# Substitutions in a nanobody against an HPr family phosphocarrier protein

The target was an HPr family phosphocarrier protein from Ligaoa zhengdingensis.

Target sequence: MKQKSIVLEAPCDIYNSRARDLHYAIQESGGEVFIEKLSSHKSCRGTHLLPILSLGIEKGDQIRLSTSDGHTDLPDLVRVLYQ

Starting nanobody, numbered sequentially along the chain: QVQLQESGGGLVQAGGSLRLSCAASGSIDNIFMMGWYRQAPGKEREFVAGIFSSGSTAYADSVKGRFTISRDNAKNTVYLQMNSLKPEDTAVYYCAVGKLEEVDDDYTLVIGPKYWGQGTQVTVSS

Backbone model:
């Protein structure tokens, strides 16, 4: 299984409409996407909103998005965080 | 490294329009996103508009319907058309570039001080 990931600094807090928008974008992608907060080493699947909210990601936190299927355009998923 | 040159700022009366430009040069391969942030005195720098390599755009709620971002791929230049300007739009506007850099099996998206322009002042008088 080939895995792709990106690491970025969160451009906003991910615990309001941003978390919902990220969740929906991941669902629309149809891919298996994992979200990790690097400072805490906590991670979750992006297919459920409550786990995303539970990560407690704030603006400036280093986060990783990863996929096990190799077909998901991870960079495009984060565009919803810039709204 | 990436050099960003902003232009088009200035003084305009409320209700007026301005068009900002940002040309990217240097190491411009793998530009993922180009966009605009702004910072008014005493406030945090905030996102205004962005255009992604996919062609998708994003706008802050405060500017939707009034501002339009577009891109000239041949020139690696983005434009921000700002219509119906309000005194609240007064700020220094910064061009920003997000770039994908591969480290081992990871990509690292860098958005921050390394890929910011010097800023252009936009002042909207009432």
């Amino acid at each position: 299984m080939k895995q792709k990931s990106i690491v970025l600094e969160a451009p906003c807090d991910i615990y309001n409409s941003r978390a919902r928008d990220l969740h929906y974008a991941i669902q629309e992608s149809g891919g298996e996407v994992f979200i990790e907060k690097l400072s805490s080493h906590k991670s979750c699947r992006g297919t459920h909103l409550l786990p995303i909210l539970s990560l407690g990601i704030e603006k400036g936190d280093q986060i990783r998005l990863s996929t096990s299927d190799g077909h998901t355009d991870l960079p495009d998923l984060v565009r919803v965080l810039y709204q | 490294q990436v050099q960003l040159q902003e232009s088009g700022g200035g003084l305009v009366q409320a209700g007026g329009s301005l068009r900002l430009s940002c040309a990217a040069s240097g190491s411009i391969d793998n530009i993922f996103m180009m966009g605009w942030y702004r910072q008014a005195p005493g406030k945090e720098r905030e996102f205004v508009a962005g255009i992604f390599s996919s062609g998708s755009t994003a706008y802050a709620d405060s500017v939707k319907g009034r501002f339009t971002i577009s891109r000239d791929n041949a020139k690696n230049t983005v434009y921000l058309q700002m219509n119906s300007l309000k005194p609240e739009d007064t700020a220094v506007y910064y061009c920003a570039v997000g770039k994908l850099e591969e480290v081992d099996d990871d990509y690292t998206l860098v958005i921050g001080p390394k890929y910011w322009g010097q800023g252009t002042q936009v002042t909207v008088s009432s």

All structures and effects on binding were computed, not measured by experiment.

## Trial 1: leucine in place of Glu102, aspartate in place of Tyr107

In the binder's CDR3, Glu102 had no stable contact, while Tyr107 paired its backbone with target strand residues Ser5 and Val7. Predicted binding showed a gain over the starting design, and this variant became the reference.

The pose shifted, with Asp107 pairing with target Lys4 and Ser5. Leu102 and the Asp106 backbone engaged target Gln3, and Thr108 hydrogen-bonded to Ser5. CDR3 probably fitted the strand better, though neither substitution could be credited alone.

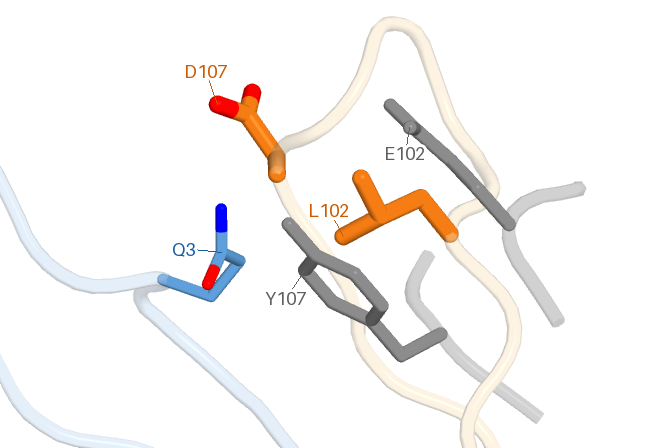
Leu102 and Asp107 near target Gln3, with the old binder overlaid on the new pose (old side chains gray, new ones orange, target residues blue). Dashes in these pictures mark polar contacts in a single prediction; the text counts only contacts that most of the models share.

## Trial 2: leucine in place of Asp106, isoleucine in place of Leu109

Asp106 hydrogen-bonded through its backbone to target Gln3. Leu109, also in CDR3, paired with target Ser5 and Val7 and rested against Gln3, Ile6 and Pro75. The predicted consequence was greatly weakened binding.

No reliable complex emerged. Removing a charge and adding a branch beside the backbone may have unsettled the strand pairing.

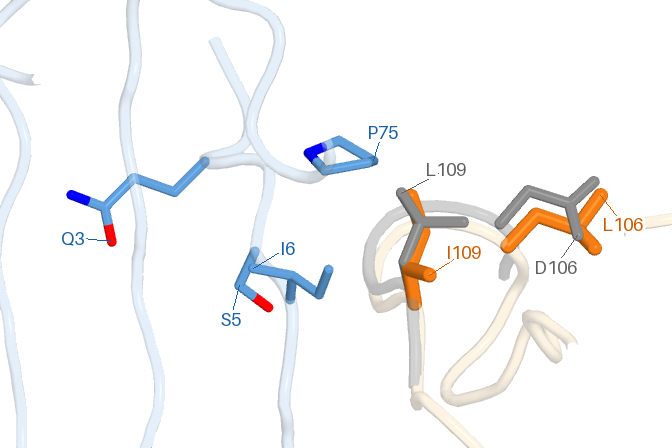
Leu106 and Ile109 with target Gln3, Ser5, Ile6 and Pro75.

## Trial 3: tyrosine in place of Phe32, tryptophan in place of Leu102

Phe32 in CDR1 lay against target Pro75, Val78 and Tyr82, and Leu102 against target Gln3. The prediction classed this mutant as strongly affinity-reducing.

The binder could not be placed with confidence. Tyrosine's hydroxyl may have suited the nonpolar patch poorly, or tryptophan may have fitted badly beside Gln3.

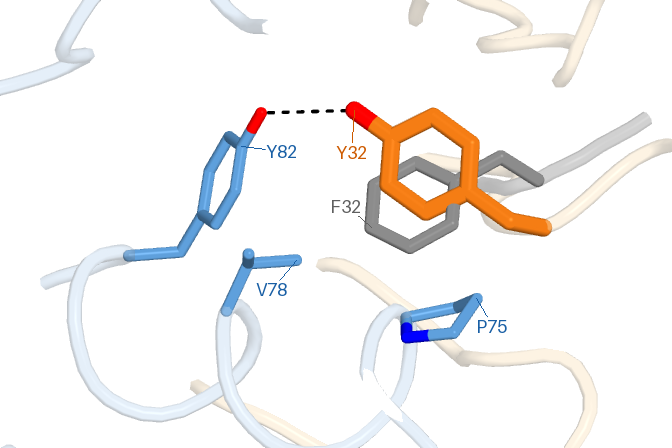
Tyr32 with target Pro75, Val78 and Tyr82.

## Trial 4: aspartate in place of Ser54, glutamate in place of Leu102

Ser54 in CDR2 grazed target Asp76, while Leu102 met target Gln3. The modelled effect on binding was detrimental.

Asp54 formed a salt bridge with target Arg79 but sat near the negative Asp76, and binder Ser56 lost Arg79. Glu102 hydrogen-bonded to target Gln3. Repulsion and the loss of leucine's nonpolar contact may have outweighed the new bonds.

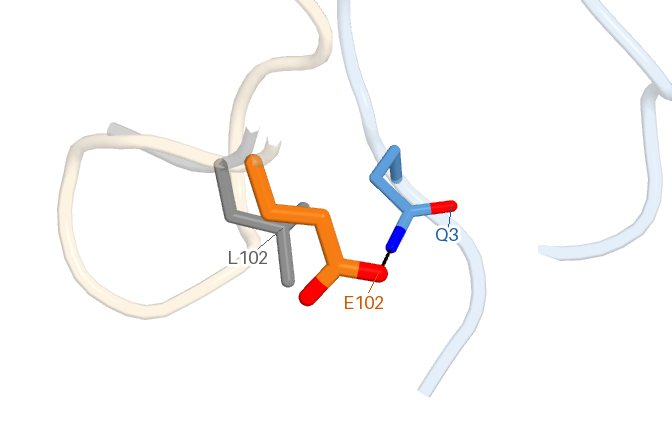
Glu102 with target Gln3.

## Trial 5: tyrosine in place of Phe32, serine in place of Leu109

Phe32 covered target Pro75, Val78 and Tyr82, and Leu109 lay along the strand, reaching target Gln3, Ile6 and Pro75. Under these substitutions, predicted affinity moved sharply downward.

No dependable pose was found. Both changes added polarity at largely nonpolar contacts, and serine also removed bulk, so either could have been responsible.

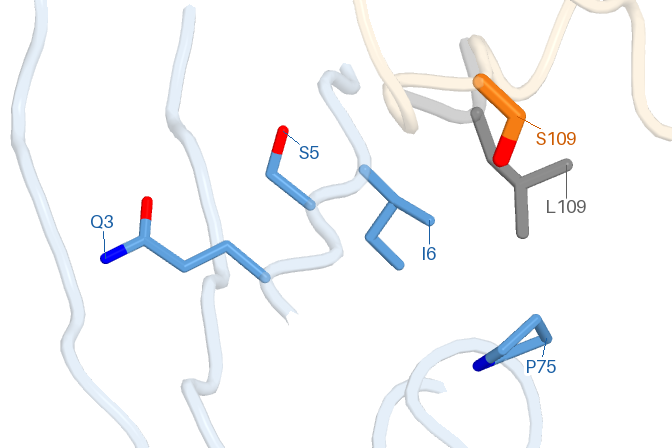
Ser109 with target Gln3, Ser5, Ile6 and Pro75.

## Trial 6: leucine in place of Met33, isoleucine in place of Leu109

Met33 in CDR1 brushed target Tyr82, while Leu109 paired with the strand beside target Ile6 and Pro75. The computed result was a large loss of binding relative to the reference.

The binding mode was uncertain. Isoleucine at 109 had also featured in trial 2, which cast suspicion on it without isolating it.

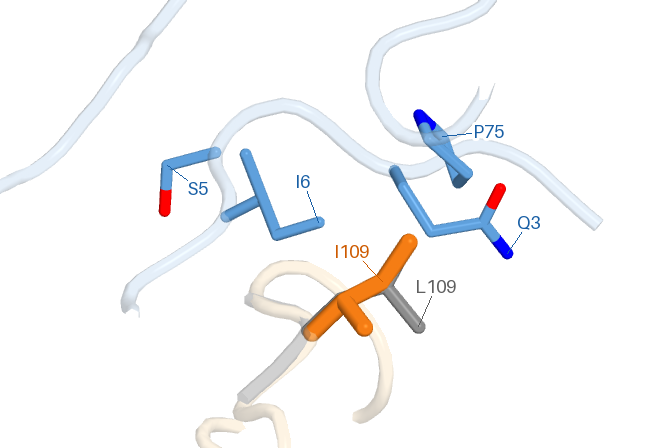
Ile109 with target Gln3, Ser5, Ile6 and Pro75.

## Trial 7: arginine in place of both Thr108 and Val110

In CDR3, Thr108 hydrogen-bonded to target Ser5, and Val110 lightly touched target Val7. The expected consequence was weakened binding.

Arg110 leaned on Val7, but Arg108 gave up the Ser5 bond and approached target Arg64. The binder also lost contacts with target Gln3 and Tyr82. Repulsion between the arginines plausibly contributed.

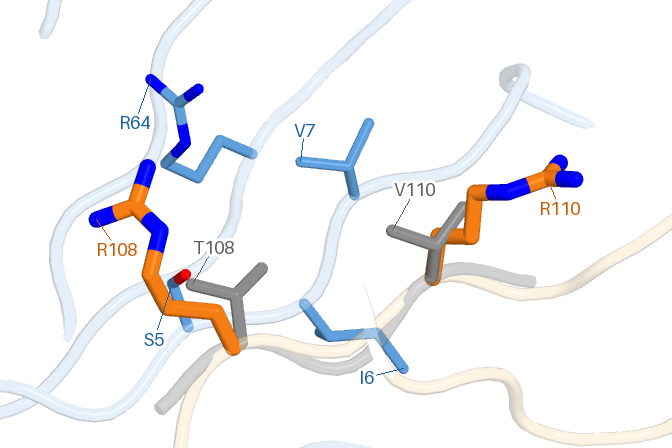
Arg108 and Arg110 with target Ser5, Ile6, Val7 and Arg64.

## Trial 8: arginine in place of Ala58, threonine in place of Leu109

Ala58 in CDR2 skimmed target Gln83, and the Leu109 side chain met target Gln3, Ile6 and Pro75. This mutant was predicted to be affinity-reducing.

Arg58 hydrogen-bonded to the backbone of target Val80 and Tyr82 but neared the positive Arg18. Thr109 kept the strand pairing without leucine's side-chain contacts, and binder residues 102 and 106 released Gln3. Repulsion and poorer packing were both likely costs.

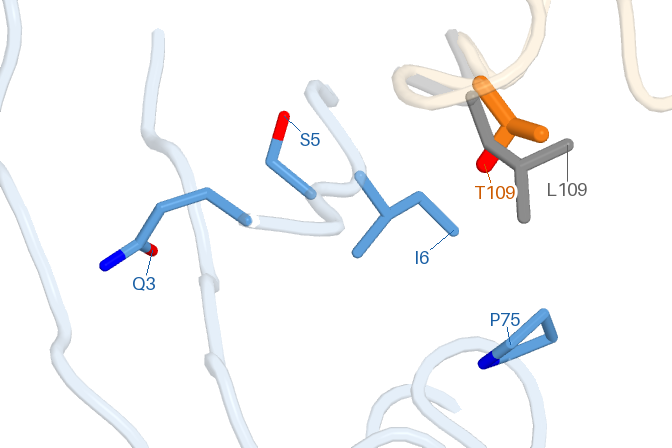
Thr109 with target Gln3, Ser5, Ile6 and Pro75.

## Trial 9: alanine in place of Leu100, isoleucine in place of Val110

Both CDR3 residues were peripheral, Leu100 grazing target Ile6 and Pro75, and Val110 target Val7. The predicted effect on binding was favorable, and the variant became the reference.

Ala100 made no lasting contact, and Ile110 still only brushed Val7. Binder Ser56 gained a hydrogen bond to target Asp76, while Phe32 lost target Tyr82 and Leu109 lost target Gln3. These contacts did not clearly explain the gain.

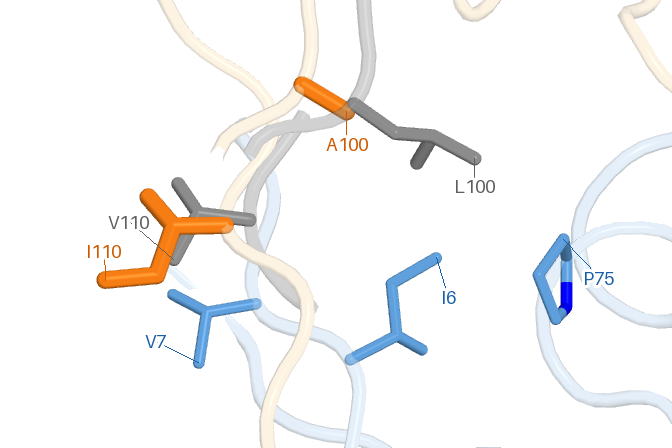
Ala100 and Ile110 with target Ile6, Val7 and Pro75.

## Trial 10: methionine in place of Phe32, glycine in place of Leu102

Phe32 now rested on target Pro75, and Leu102 on target Gln3. With these substitutions, modelled affinity fell steeply.

No trustworthy complex was obtained. Methionine lacks a flat ring to set against proline, and glycine removes a side chain while loosening the loop, so either might have mattered.

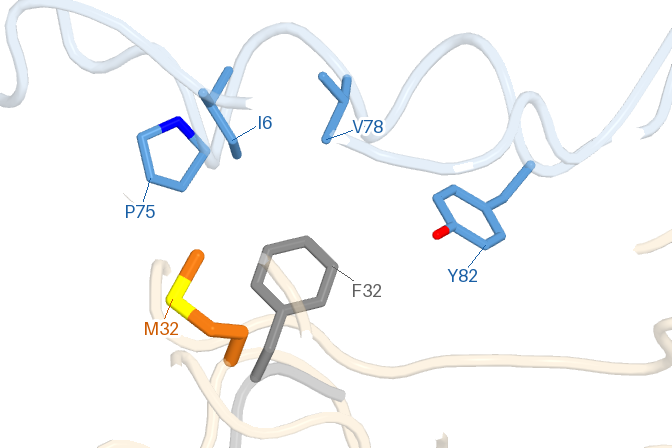
Met32 with target Ile6, Pro75, Val78 and Tyr82.

## Trial 11: aspartate in place of both Ser54 and Leu102

Ser54 lay at the edge of target Asp76, and Leu102 against target Gln3. Predicted binding showed a large loss relative to the reference.

Asp54 again bridged to target Arg79 while crowding Asp76, and Asp102 scarcely reached Gln3. Binder Phe32, Ser56 and Asp106 lost their respective contacts with target Pro75, Asp76 and Gln3. As in trial 4, the salt bridge apparently could not offset the accompanying costs.

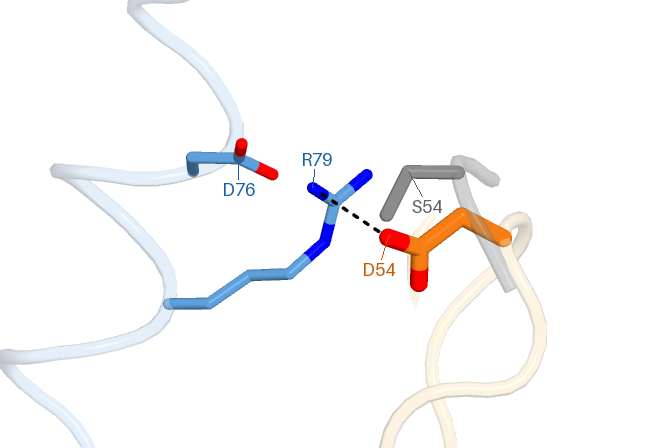
Asp54 with target Asp76 and Arg79.

## Trial 12: tyrosine in place of both Asp107 and Leu109

Asp107 paired with the backbone of target Lys4 and Ser5, and Leu109 with Ser5 and Val7, its side chain against Ile6. The computed consequence was much weaker binding.

Tyr107 retained only Ser5, Tyr109 kept its pairing but lost Ile6, and binder residues 102 and 106 left Gln3. The rings may have been too bulky for this arrangement.

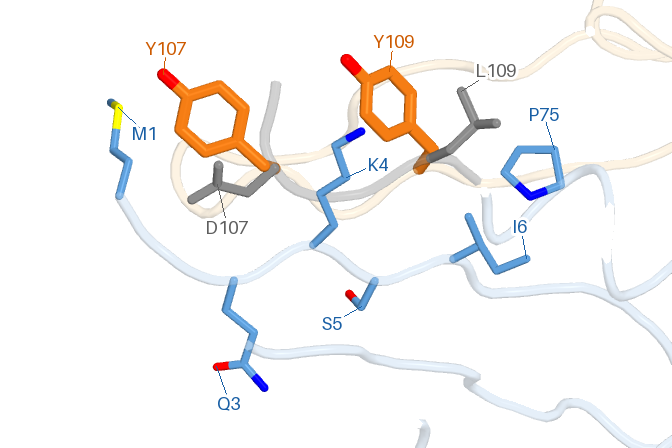
Tyr107 and Tyr109 with target Gln3, Lys4, Ser5, Ile6 and Pro75.

## Trial 13: tyrosine in place of Asp107, phenylalanine in place of Leu109

Asp107 and Leu109 held the target backbone at Lys4, Ser5 and Val7. The mutant was classed as strongly affinity-reducing in the prediction.

Its placement remained unresolved. Phenylalanine lacks tyrosine's hydroxyl, so that group at 109 was unlikely to be the whole problem in trial 12.

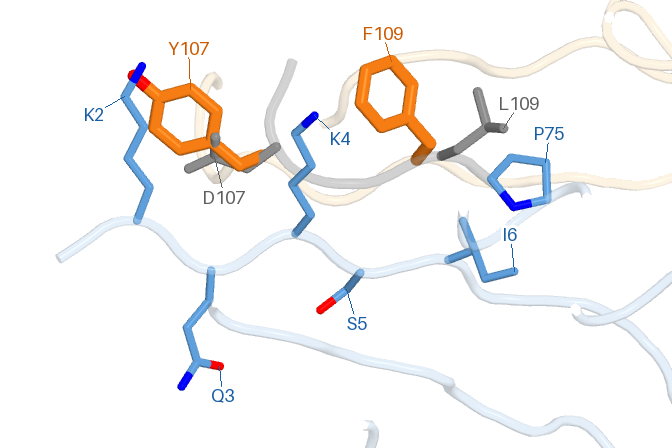
Tyr107 and Phe109 with target Lys4, Ser5, Ile6 and Pro75.

## Trial 14: threonine in place of Asp107, valine in place of Leu109

Asp107 paired with target Lys4 and Ser5, and Leu109 with Ser5 and Val7 while touching Ile6. The expected effect on binding was highly detrimental.

Thr107 hydrogen-bonded to Ser5, and Val109 merely grazed Val7. Backbone pairing passed to binder Asp106 and Thr108, and the Gln3 contacts disappeared. The loop seemed to have slipped out of register, even with small side chains.

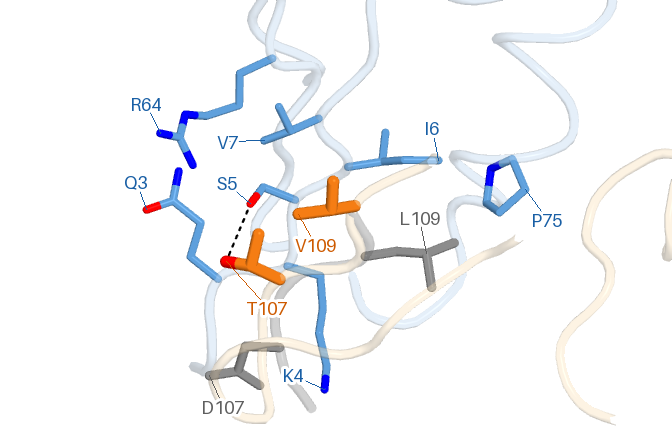
Thr107 and Val109 with target Lys4, Ser5, Ile6, Val7 and Arg64.

## Trial 15: leucine in place of Met33, asparagine in place of Gly98

Met33 touched target Tyr82 only lightly, and Gly98 in CDR3 had no stable contact. Under these substitutions, predicted affinity moved upward, and the variant became the reference.

Leu33 settled against Tyr82, Asn98 made no persistent contact, and binder Ser56 lost its bond to target Asp76. Closer packing on the ring was a plausible cause, though Asn98 might have steadied the loop. The result also pointed toward Ile109 as the liability in trial 6.

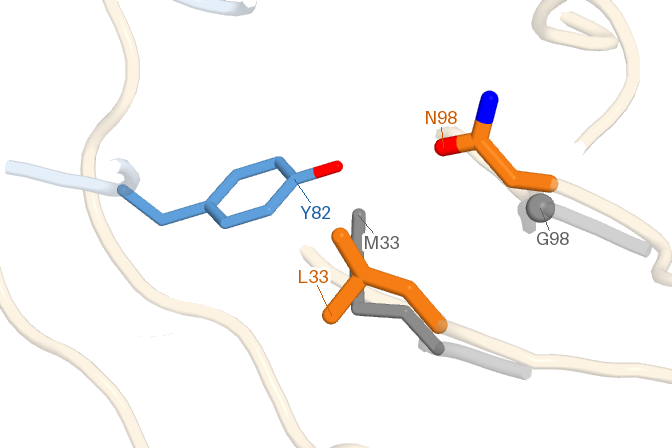
Leu33 and Asn98 with target Tyr82.

## Trial 16: glutamate in place of Asp107, isoleucine in place of Leu109

Asp107 now lay against target Lys4 besides pairing with the strand, and Leu109 still met Ser5, Ile6 and Val7. Modelled binding showed a loss relative to the reference.

Glu107 hydrogen-bonded to Ser5 and formed a salt bridge with target Arg64, while Ile109 only skimmed Val7. Both positions lost their backbone pairing, which the new bonds apparently could not replace.

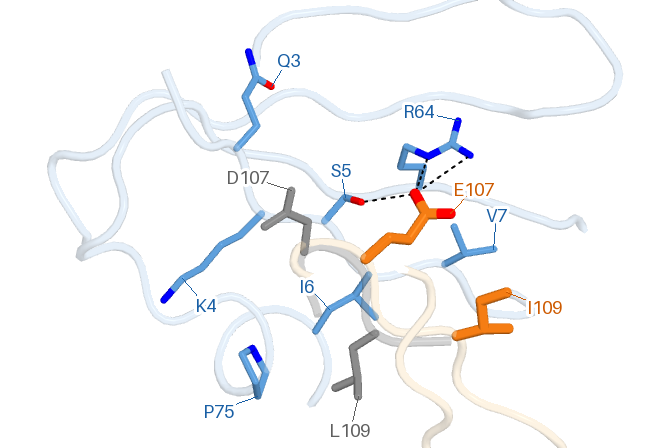
Glu107 and Ile109 with target Lys4, Ser5, Val7 and Arg64.

## Trial 17: tyrosine in place of Asp107, isoleucine in place of Leu109

Asp107 engaged target Lys4 and Ser5, and Leu109 engaged Ser5, Ile6 and Val7. The predicted consequence was severely weakened binding.

Ile109 kept the pairing and touched Ile6 and Pro75. Tyr107 reached target Lys2 but lost Lys4, and the binder's Gln3 contacts vanished. Since trial 16 differed only at 107, glutamate appeared better tolerated there than tyrosine, perhaps because it suited the nearby positive charges.

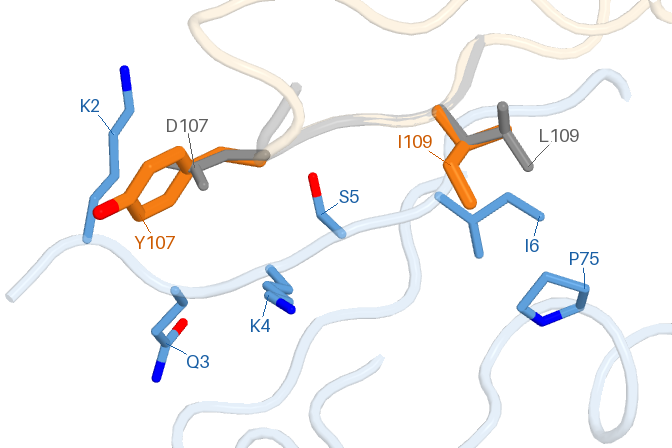
Tyr107 and Ile109 with target Lys2, Lys4, Ser5, Ile6 and Pro75.

## Trial 18: glutamate in place of Asp106, leucine in place of Asp107

The Asp106 backbone bonded to target Gln3, and Asp107 paired with Lys4 and Ser5. This mutant was computed to be strongly affinity-reducing.

Glu106 paired with Ser5 instead, and Leu107 rested against Ser5 without backbone bonds, suggesting another slip in register.

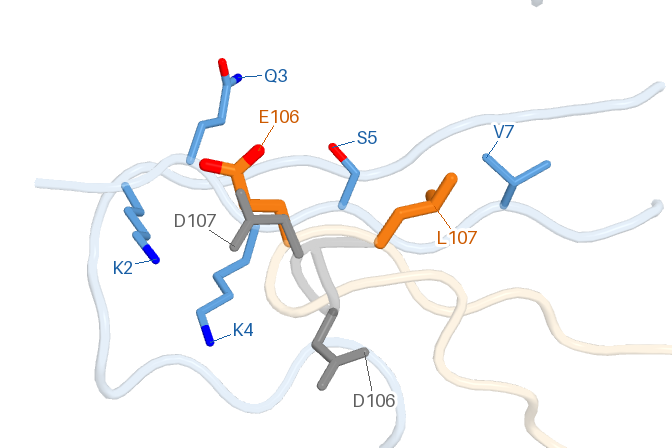
Glu106 and Leu107 with target Gln3, Lys4, Ser5 and Val7.

## The resulting design

The best design came from trial 15 and carried Leu33, Asn98, Ala100, Leu102, Asp107 and Ile110. It was predicted, with a confidently modelled interface, to bind far better than the starting nanobody.

Final sequence: QVQLQESGGGLVQAGGSLRLSCAASGSIDNIFLMGWYRQAPGKEREFVAGIFSSGSTAYADSVKGRFTISRDNAKNTVYLQMNSLKPEDTAVYYCAVNKAELVDDDDTLIIGPKYWGQGTQVTVSS

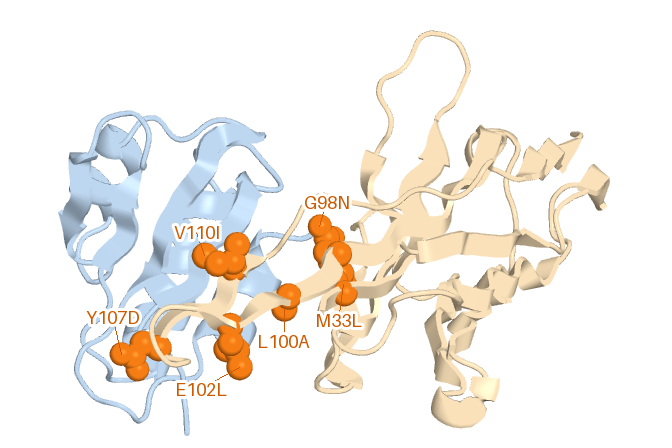
The whole final complex, with the target pale blue, the binder pale orange and the substituted side chains as orange spheres.

## What the target wanted from a binder

The predictions favored CDR3 running along the target from Gln3 to Leu8, held by backbone bonds from Asp106, Asp107, Leu109 and Ile111 and by a Thr108 hydrogen bond to Ser5. They favored short acidic residues at binder positions 106 and 107, leucine at 102 against target Gln3, and leucine at 109 against target Ile6. Every variant replacing one of these four fared worse, although substitutions always came in pairs.

On the neighboring surface, they favored nonpolar side chains: binder Phe32 against target Pro75, and Leu33, Phe47, Phe52 and Ala58 around target Tyr82, with Phe52 also meeting Arg79.

They disfavored aromatic rings at binder positions 107 and 109, and new charges beside like ones, whether an acid near target Asp76 or an arginine near target Arg18 or Arg64. Preserving the strand register and nonpolar packing appeared to matter more than adding a salt bridge.